# Side-chain swaps in a nanobody against an IrrE N-terminal-like domain protein

The target was an IrrE N-terminal-like domain-containing protein from Acidimicrobiales.

Target sequence: MIDRQRSEVYAAELAAFDGTDLEVVRPLGDVVTLIHTVVAGEWWPGPTVTAVAMRADARSSCARTVPGGVEVRLATPQATWATAAHELAHALAGVDAGHDALYRRAMLDVVEVVTNTATGARRGLLHVEQLAGAYRAAGLDVADRTWPRPDAGGPIAL

Starting nanobody: EVQLLESGGGEVQPGGSLRLSCAASGFTFSKTPLSWYRQAPGKQREWVSTIIYDGVTVYAESVKGRFTISRDNAKNTLYLQMSSLRAEDTAVYYCAKPNLGPGKSYYDDLTYWGQGTLVTVKP

In silico complex, binder last:
């Protein structure tokens, strides 16, 4: 399926996150650890996720459906918290959703949880506000949740 | 102070096996995710494997099925059992502690690295 909104979504995410801690390139094992920590956490309502490294000549990271869940494939030059959030959002929304309104809802929620998990502090809502603003400026709507909202009154366990 | 010390490297023939160890201190070992990386001459450091709390393990595609990561919480030691070794596995191997999960430092995002142990697979 052709993802009609891919370019606009990537531009919005860049506009929201450029110059932030979400775009710092990190050792790939740290991002693998972050992905698995989020998925093992109390909020994660999505499928089982396994993170792997892309081959050395890979151009980008991706998420794909595999038996038993979703495989997130990470390219080393893209090993960032933003990439972890992007690929987990695909896992949560369904990899066939592409970058539609359900993906964008997933991305807002996942950015909050990824940021809070990685920093150990409740800092994710600032990034959520920036991204939601960038989506709105681009005319990209956001679907209603079909899963519990992040931080539904509980503390973030670290 | 976080300390990581790798050992067990050496020379092996293709198809051989080797077990690497990483003695760790300065953090709550049993609750901390740990990784192996490797760096071949002239190449960038490459992630090999990660062990998460509760025994969940993940591997780079190039080593899946041949390498097994494990740890012994009583000895504060991380292991990498390498089998079916190939020439492309020749590298300095590093254990690493991410600054994530239990024991996270809130002052920086630094990954902690050991000094490395050399594995050479002869042609």
């Amino acid at each position: 399926m052709i993802d009609r909104q891919r370019s606009e979504v990537y531009a919005a995410e860049l506009a929201a996150f450029d110059g932030t801690d979400l775009e710092v390139v990190r050792p790939l094992g740290d991002v693998v650890t972050l992905i698995h920590t989020v998925v093992a956490g109390e909020w994660w309502p999505g499928p089982t996720v396994t993170a792997v490294a892309m081959r050395a000549d890979a151009r980008s990271s991706c998420a794909r459906t595999v038996p038993g869940g979703v495989e997130v494939r990470l390219a080393t030059p893209q090993a960032t918290w933003a990439t972890a959030a992007h690929e987990l959002a695909h896992a949560l929304a369904g990899v066939d959703a592409g970058h539609d309104a359900l993906y964008r809802r997933a991305m807002l929620d996942v950015v909050e949880v990824v940021t809070n998990t990685a920093t150990g502090a409740r800092r994710g809502l600032l990034h959520v506000e920036q991204l939601a603003g960038a989506y709105r400026a681009a005319g990209l709507d956001v679907a209603d949740r079909t899963w519990p909202r992040p931080d539904a009154g509980g503390p973030i366990a670290l | 102070e976080v300390q990581l010390l790798e050992s067990g490297g050496g020379e092996v023939q293709p198809g051989g096996s080797l077990r690497l160890s990483c003695a760790a201190s300065g953090f709550t070992f049993s609750k901390t995710p740990l990784s192996w990386y490797r760096q071949a001459p002239g190449k960038q450091r490459e992630w090999v494997s990660t062990i998460i709390y509760d025994g969940v393990t993940v591997y780079a595609e190039s080593v899946k099925g041949r390498f097994t990561i494990s740890r012994d919480n009583a000895k504060n030691t991380l292991y990498l059992q390498m089998s079916s070794l190939r020439a492309e596995d020749t590298a300095v191997y590093y254990c690493a502690k991410p600054n994530l999960g239990p024991g996270k430092s809130y002052y920086d995002d630094l990954t902690y690295w050991g000094q490395g142990t050399l594995v050479t697979v002869k042609p």

All structures and binding effects here were computed rather than measured, so read them as predictions.

## Valine 56 to threonine

The starting nanobody served as the first template. Its Val56, in CDR2 (numbering is sequential along each chain), grazed target His36. Predicted engagement of the target by the threonine variant persisted essentially unchanged, and the template stayed.

Thr56 made the same light contact. The two side chains are similar in shape, and the hydroxyl apparently added little.

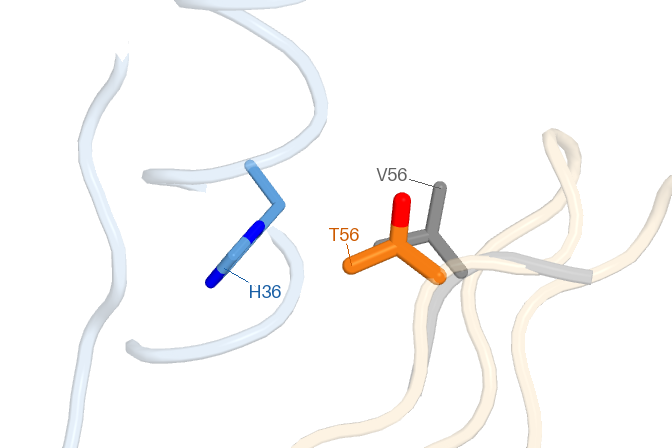
Valine 56 to threonine beside target His36, with the old side chain gray, the new one orange and the target blue. These views use one predicted model apiece and draw its polar contacts as dashes; only those that persist from model to model count as bonds in the text.

## Tyrosine 53 to arginine

Binder Tyr53, also in CDR2, brushed target Thr37 and Ala40. Once arginine replaced it, the modeled interaction was strengthened, and this candidate became the template.

Arg53 only skimmed target Ala40, so the contacts did not explain the gain.

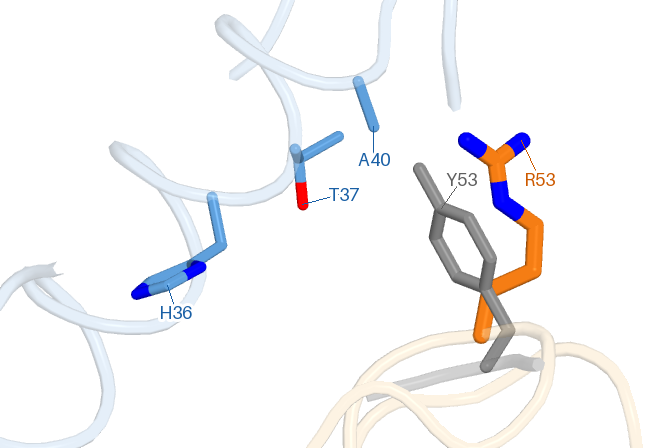
Tyrosine 53 to arginine near target His36, Thr37 and Ala40.

## Threonine 32 to serine, arginine 53 to tyrosine, aspartate 54 to asparagine, valine 56 to threonine

In the template, Arg53 grazed target Ala40 and Val56 grazed target His36, while binder Thr32 and Asp54 had no steady partners. Put simply, these swaps were predicted to make the binder stick more tightly, and all were carried forward.

Tyr53 brushed target Thr37, Ala40, Gly41 and Ala157, Asn54 just reached target Ala40, and binder Thr50 settled against target Thr33. CDR2 may have fitted the target helix better, though no single swap could be credited.

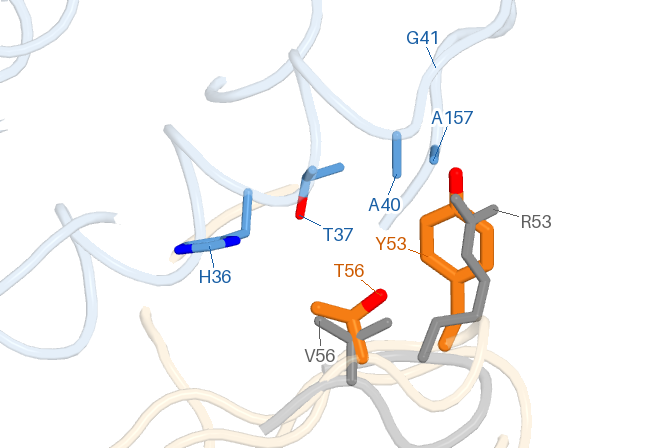
Arginine 53 to tyrosine and valine 56 to threonine near target His36, Thr37, Ala40, Gly41 and Ala157.

## Tyrosine 53 to isoleucine, proline 98 to asparagine, leucine 110 to glutamate, threonine 111 to serine

Besides the lightly engaged Tyr53, this candidate changed three CDR3 residues. Pro98 rested against target Asp30 and Thr33, Thr111 hydrogen-bonded to that aspartate, and Leu110 had no steady contact. After the swaps, the binder was expected to bind far more loosely, and the template was kept.

The pose shifted. Ile53 met target Leu158, and Asn98 stayed against target Asp30 while hydrogen-bonding to Thr33, but Glu110 and Ser111 held nothing steadily. Losing proline's rigidity and the threonine's bond may have unseated CDR3.

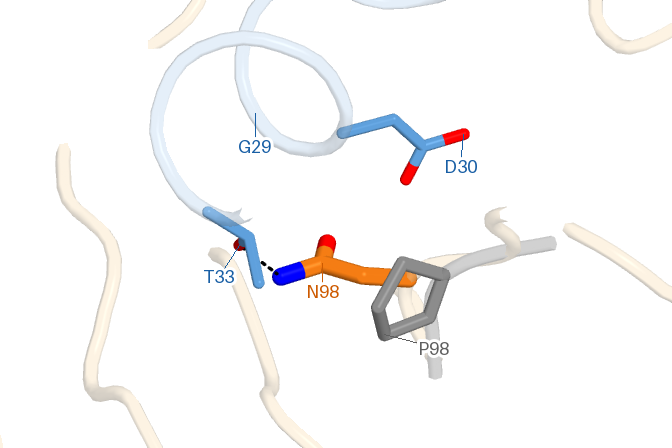
Proline 98 to asparagine near target Gly29, Asp30 and Thr33.

## Glycine 101 to proline

Binder Gly101 shared a backbone-to-backbone hydrogen bond with target Ala118. With the change to proline, the computed hold on the target was far looser, and the swap was dropped.

Pro101 merely grazed target Thr117 and Gly120. Proline lacks an amide hydrogen and restricts the backbone, so it probably prevented a close approach that glycine allowed.

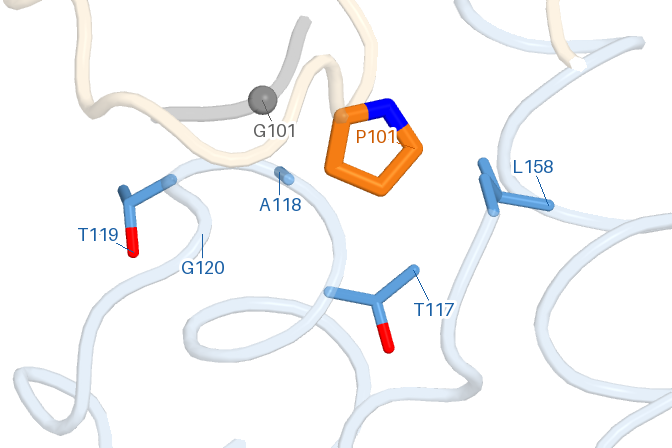
Glycine 101 to proline near target Thr117, Ala118, Thr119 and Gly120.

## Isoleucine 52 to glutamine

Binder Ile52, in CDR2, lay against target His36. Predicted engagement by the glutamine variant waned sharply, leaving the template in place.

No reliable pose emerged, so there were no new contacts to read. A branched hydrophobic side chain plausibly suited the histidine ring better than a flexible, polar one.

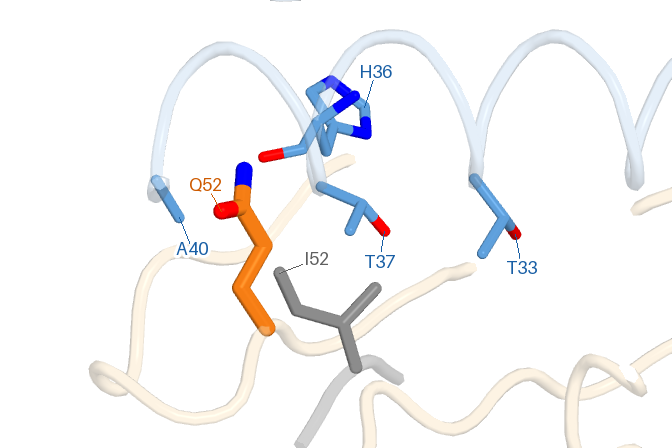
Isoleucine 52 to glutamine near target Thr33, His36, Thr37 and Ala40.

## Isoleucine 52 to leucine, proline 98 to asparagine, glycine 101 to arginine, threonine 111 to serine

Each replaced residue had target partners: His36 for binder Ile52, Asp30 and Thr33 for Pro98, Ala118 for Gly101, and Asp30 for Thr111. Once these swaps were made, the predicted interaction was severely undermined, and none was kept.

The binder could not be placed with confidence. Disturbing CDR2 and CDR3 together may have removed too much support.

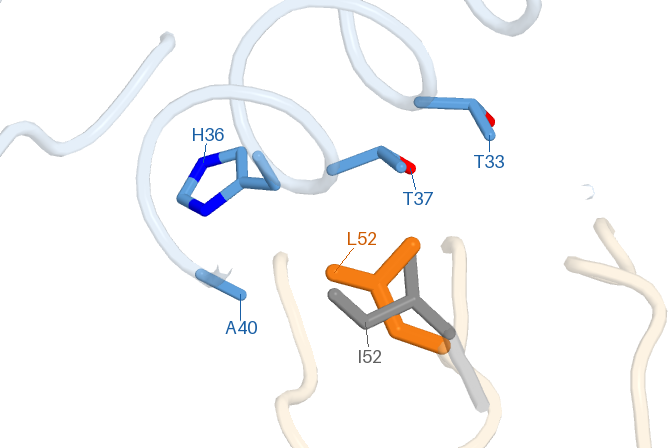
Isoleucine 52 to leucine, laid onto the earlier pose, near target Thr33 and His36.

## Serine 105 to asparagine, tyrosine 106 to asparagine, tyrosine 107 to aspartate, aspartate 109 to threonine

In CDR3, Tyr106 leaned on target Asp21 and Trp81, and Asp109 on target Pro27. Binder Ser105 and Tyr107 had no lasting contacts. Put simply, the swaps made the modeled binder stick more tightly, giving a new template.

Thr109 hydrogen-bonded to target Arg26 and packed against Trp81, while the other new residues found no steady partners. Those contacts may have helped, but their effect was not isolated. The gain came even though binder Gly101 lost its bond to target Ala118.

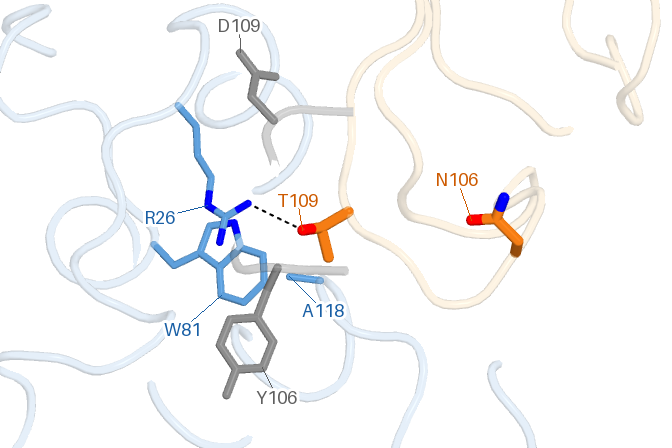
Tyrosine 106 to asparagine and aspartate 109 to threonine near target Arg26, Trp81 and Ala118, with the old binder laid onto the new pose.

## Glycine 103 to aspartate, asparagine 106 to tyrosine, threonine 109 to aspartate

Of these binder residues, only Thr109 steadily touched the target, at Arg26 and Trp81. After the swaps, two of them reversions, the binder was predicted to bind tighter and became the template.

Asp109 formed a salt bridge with target Arg26. Tyr106 hydrogen-bonded to the backbone of target Thr119 and lay against Arg123, and binder Gly101 regained its bond. Asp103 had no steady partner. Together, the gains probably outweighed binder Lys104 coming close to the equally positive target Arg26.

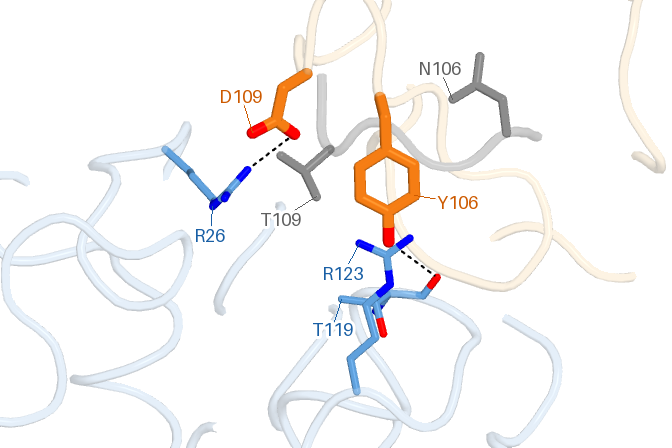
Threonine 109 to aspartate and asparagine 106 to tyrosine near target Arg26, Thr119 and Arg123, with the old binder laid onto the new pose.

## Serine 32 to tyrosine, tyrosine 53 to histidine, lysine 104 to valine

Binder Ser32 had no steady contact, Tyr53 brushed target Thr37, Ala40 and Gly41, and Lys104 rested on target Thr119 near Arg26. The predicted effect of changing them was a far looser hold, so the template stood.

Val104 packed against target Trp81 and Thr119, while binder His53 and, faintly, Tyr32 reached target Leu158. The like-charge pairing vanished, but so did the binder's Asp109 salt bridge and Tyr106 hydrogen bond, probably a poor trade.

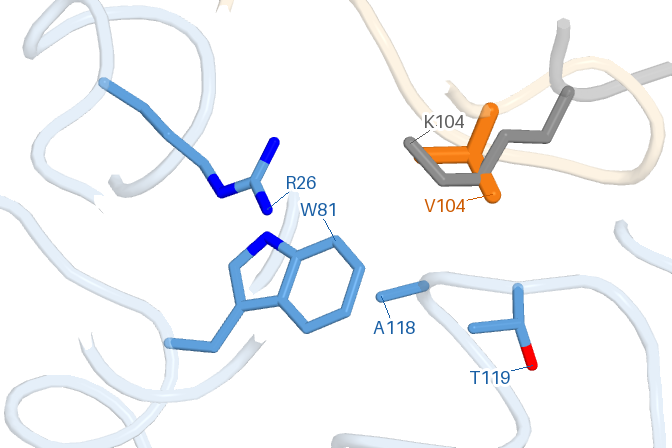
Lysine 104 to valine near target Arg26, Trp81, Ala118 and Thr119.

## Asparagine 54 to phenylalanine, proline 98 to arginine, glycine 101 to threonine

Binder Asn54 skimmed target Ala40, Pro98 sat against target Asp30, and Gly101 bonded to target Ala118. Computed engagement by this variant waned steeply, and it was set aside.

No dependable pose was found. Arginine might seem a good partner for the aspartate, but larger side chains at 98 and 101 may not have fitted.

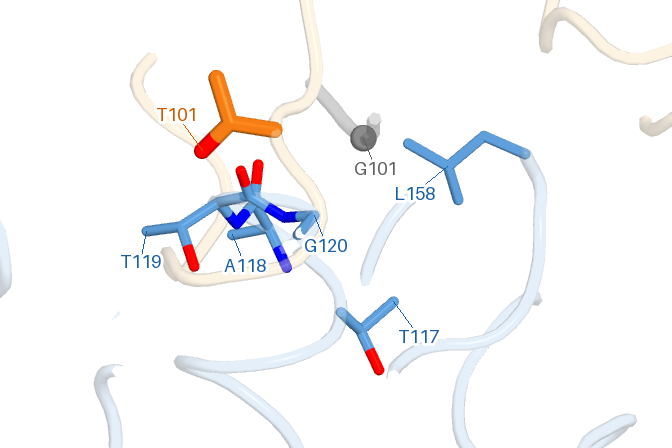
Glycine 101 to threonine, laid onto the earlier pose, near target Ala118, Thr119 and Gly120.

## Serine 32 to phenylalanine, tyrosine 53 to histidine, glycine 101 to histidine, tyrosine 106 to methionine

Binder Gly101 and Tyr106 bonded to the target backbone at Ala118 and Thr119, whereas Tyr53 made only light contacts and Ser32 no steady ones. Once all four were swapped, the modeled interaction was greatly undermined, and the template was retained.

His101 kept the backbone bond and touched target Thr119, but Phe32, His53 and Met106 engaged nothing steadily. Losing Tyr106's ring and hydroxyl may have contributed, as may binder Leu100 leaving target Trp81.

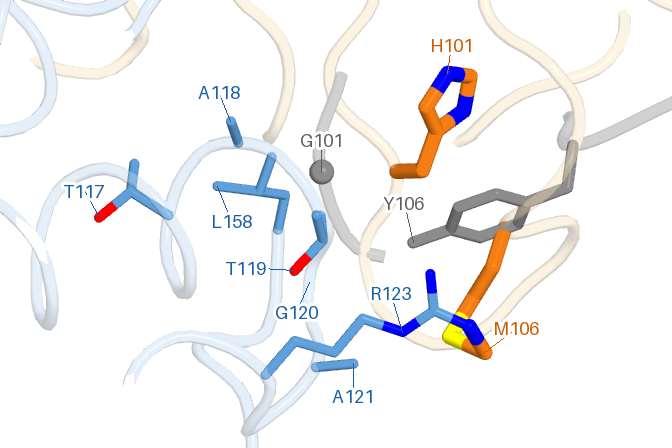
Glycine 101 to histidine and tyrosine 106 to methionine near target Ala118, Thr119 and Arg123.

## Leucine 100 to tyrosine

Binder Leu100 nestled among target Thr33, Trp81 and Ala118. Put simply, tyrosine was predicted to make the binder stick far less tightly, so leucine stayed.

Tyr100 hydrogen-bonded to the backbone of target Asp30 and touched Ala118 and Leu158, but gave up Thr33 and Trp81. The site seemed to prefer a compact hydrophobic group, and an added hydrogen bond did not compensate.

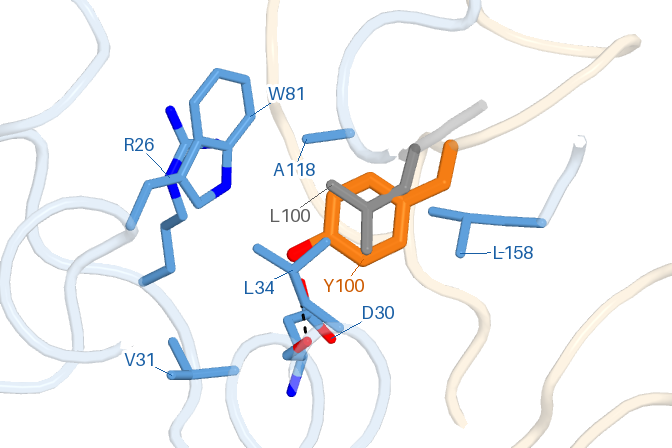
Leucine 100 to tyrosine near target Asp30, Trp81, Ala118 and Leu158.

## Proline 33 to serine, tyrosine 53 to threonine, glycine 101 to tyrosine, threonine 111 to serine

Binder Pro33, in CDR1, touched target Thr33, and Tyr53 brushed the area around target Ala40. Gly101 bonded to target Ala118, and Thr111 engaged target Pro27 and Asp30. After these swaps, far looser binding was expected, and the candidate was discarded.

Ser33 kept the proline's contact and Ser111 the threonine's hydrogen bond, but Thr53 had no steady partner. Tyr101 lay on target Thr119 and Gly120 without the backbone bond. The binder's Tyr106 hydrogen bond and Asp109 salt bridge also disappeared, suggesting a displaced CDR3.

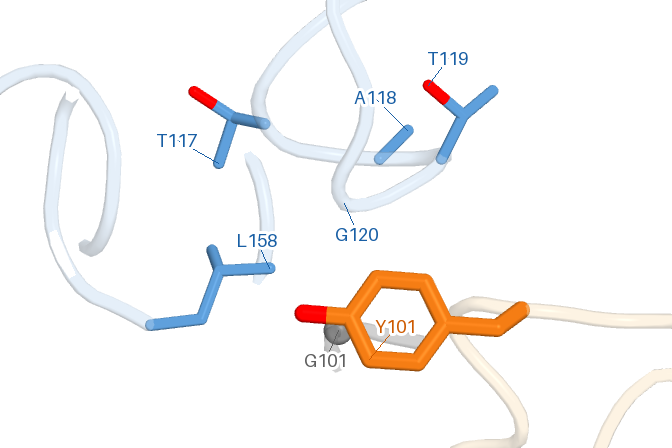
Glycine 101 to tyrosine near target Ala118, Thr119 and Gly120, with the old binder laid onto the new pose.

## Proline 33 to arginine, isoleucine 52 to leucine, proline 102 to tyrosine, tyrosine 106 to glutamate

Binder Pro33 and Ile52 shared target Thr33, with Ile52 also covering His36. Pro102 grazed target Gly120, and Tyr106 held target Thr119 and Arg123. The computed effect of this change was a much looser hold, and the template remained.

The candidate had no trustworthy pose. Putting charged groups at two packing positions was one possible cause.

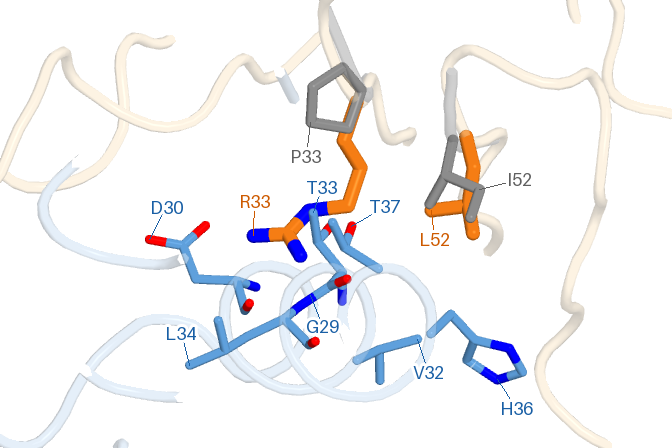
Proline 33 to arginine and isoleucine 52 to leucine, laid onto the earlier pose, near target Thr33 and His36.

## Lysine 31 to arginine, tyrosine 53 to arginine, valine 58 to tryptophan, proline 98 to arginine

Binder Val58 pressed on target Val32 and His36, and Pro98 on target Asp30. Binder Tyr53 touched only lightly, and Lys31 had no steady partner. Predicted engagement by this variant waned dramatically, so it went no further.

Its placement was uncertain. Since arginine at 53 had helped in an earlier template, crowding at 58 or 98 seemed the likelier cause.

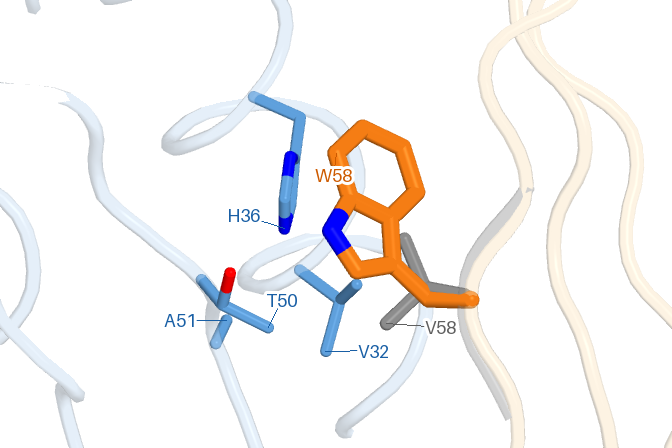
Valine 58 to tryptophan, laid onto the earlier pose, near target Val32, His36, Thr50 and Ala51.

## Threonine 56 to valine, leucine 100 to threonine, threonine 111 to valine

Binder Thr56 grazed target His36, Leu100 contacted target Thr33, Trp81 and Ala118, and Thr111 met target Pro27 and Asp30. Once these swaps were made, the predicted interaction was heavily undermined, and none was adopted.

No convincing pose resulted. Threonine probably could not fill leucine's space, and valine at 111 lacked the hydroxyl to bond with the aspartate.

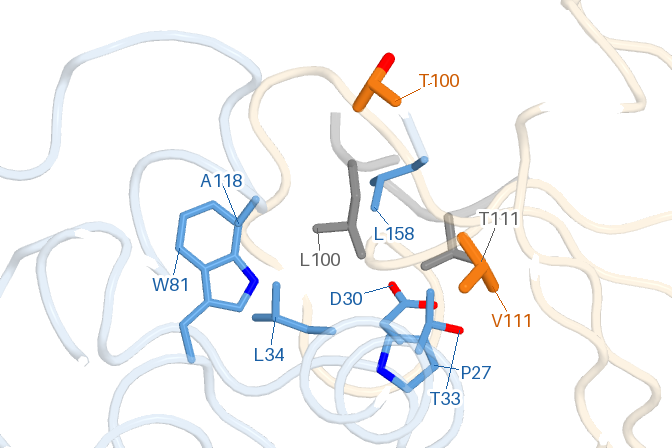
Leucine 100 to threonine and threonine 111 to valine, laid onto the earlier pose, near target Pro27, Asp30, Trp81 and Ala118.

## Leucine 100 to tyrosine, glycine 101 to tyrosine, aspartate 109 to arginine, threonine 111 to serine

Binder Leu100 and Gly101 both engaged target Ala118, Asp109 paired with target Arg26, and Thr111 bonded to target Asp30. Put simply, the swaps made the modeled binder stick far less tightly, and the template was unchanged.

Tyr100 lay against target Ala118 and Leu158, Tyr101 only brushed target Thr119, and Ser111 kept the hydrogen bond. Arg109 found no steady partner, plausibly repelled by target Arg26. Tyrosine at 100 had already been costly alone.

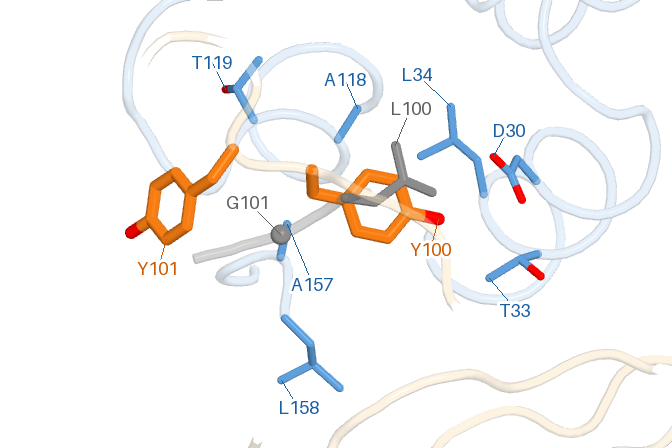
Leucine 100 to tyrosine and glycine 101 to tyrosine near target Ala118, Thr119 and Leu158.

## The resulting design and what the target favored

The best design was the candidate that introduced glycine 103 to aspartate while restoring Tyr106 and Asp109.

Final sequence: EVQLLESGGGEVQPGGSLRLSCAASGFTFSKSPLSWYRQAPGKQREWVSTIIYNGTTVYAESVKGRFTISRDNAKNTLYLQMSSLRAEDTAVYYCAKPNLGPDKNYDDDLTYWGQGTLVTVKP

It was predicted to bind far better than the start, with a confidently modeled interface. Its net swaps were threonine 32 to serine, aspartate 54 to asparagine, valine 56 to threonine, glycine 103 to aspartate, serine 105 to asparagine and tyrosine 107 to aspartate. None made a firm target contact, so they may have acted through loop shape or overall charge.

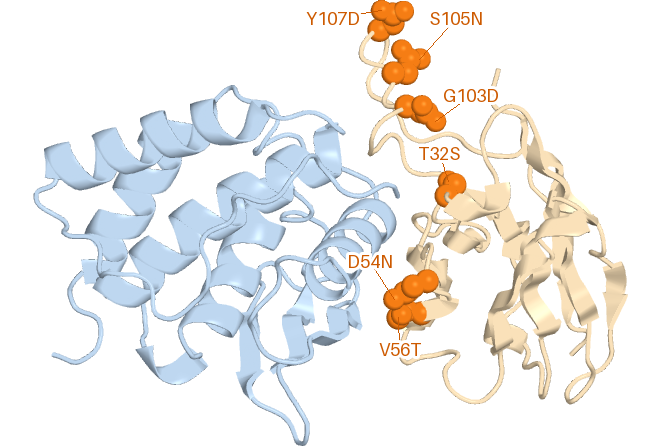
The final complex, with the target pale blue, the binder pale orange and side chains that differ from the start as orange spheres.

Along the target helix bearing Asp30, Val32, Thr33 and His36, the predictions favored compact binder side chains: Pro33, Thr50, Ile52, Val58 and Pro98, with Thr111 offering a hydroxyl to the aspartate. Framework Tyr37, Trp47 and Trp113 covered the region around target Pro27 to Gly29, though they were never varied.

In CDR3, they favored an aliphatic Leu100 against target Trp81, a glycine at 101 beside target Ala118, Tyr106 at target Thr119 and Arg123, and an acidic Asp109 facing target Arg26. Positions 106 and 109 had some latitude, since one improved candidate changed both.

Single swaps argued most clearly against glutamine at 52, tyrosine at 100 and proline at 101. Grouped swaps also suggested avoiding bulk at binder positions 33, 58, 98 and 101, and a positive charge at 109.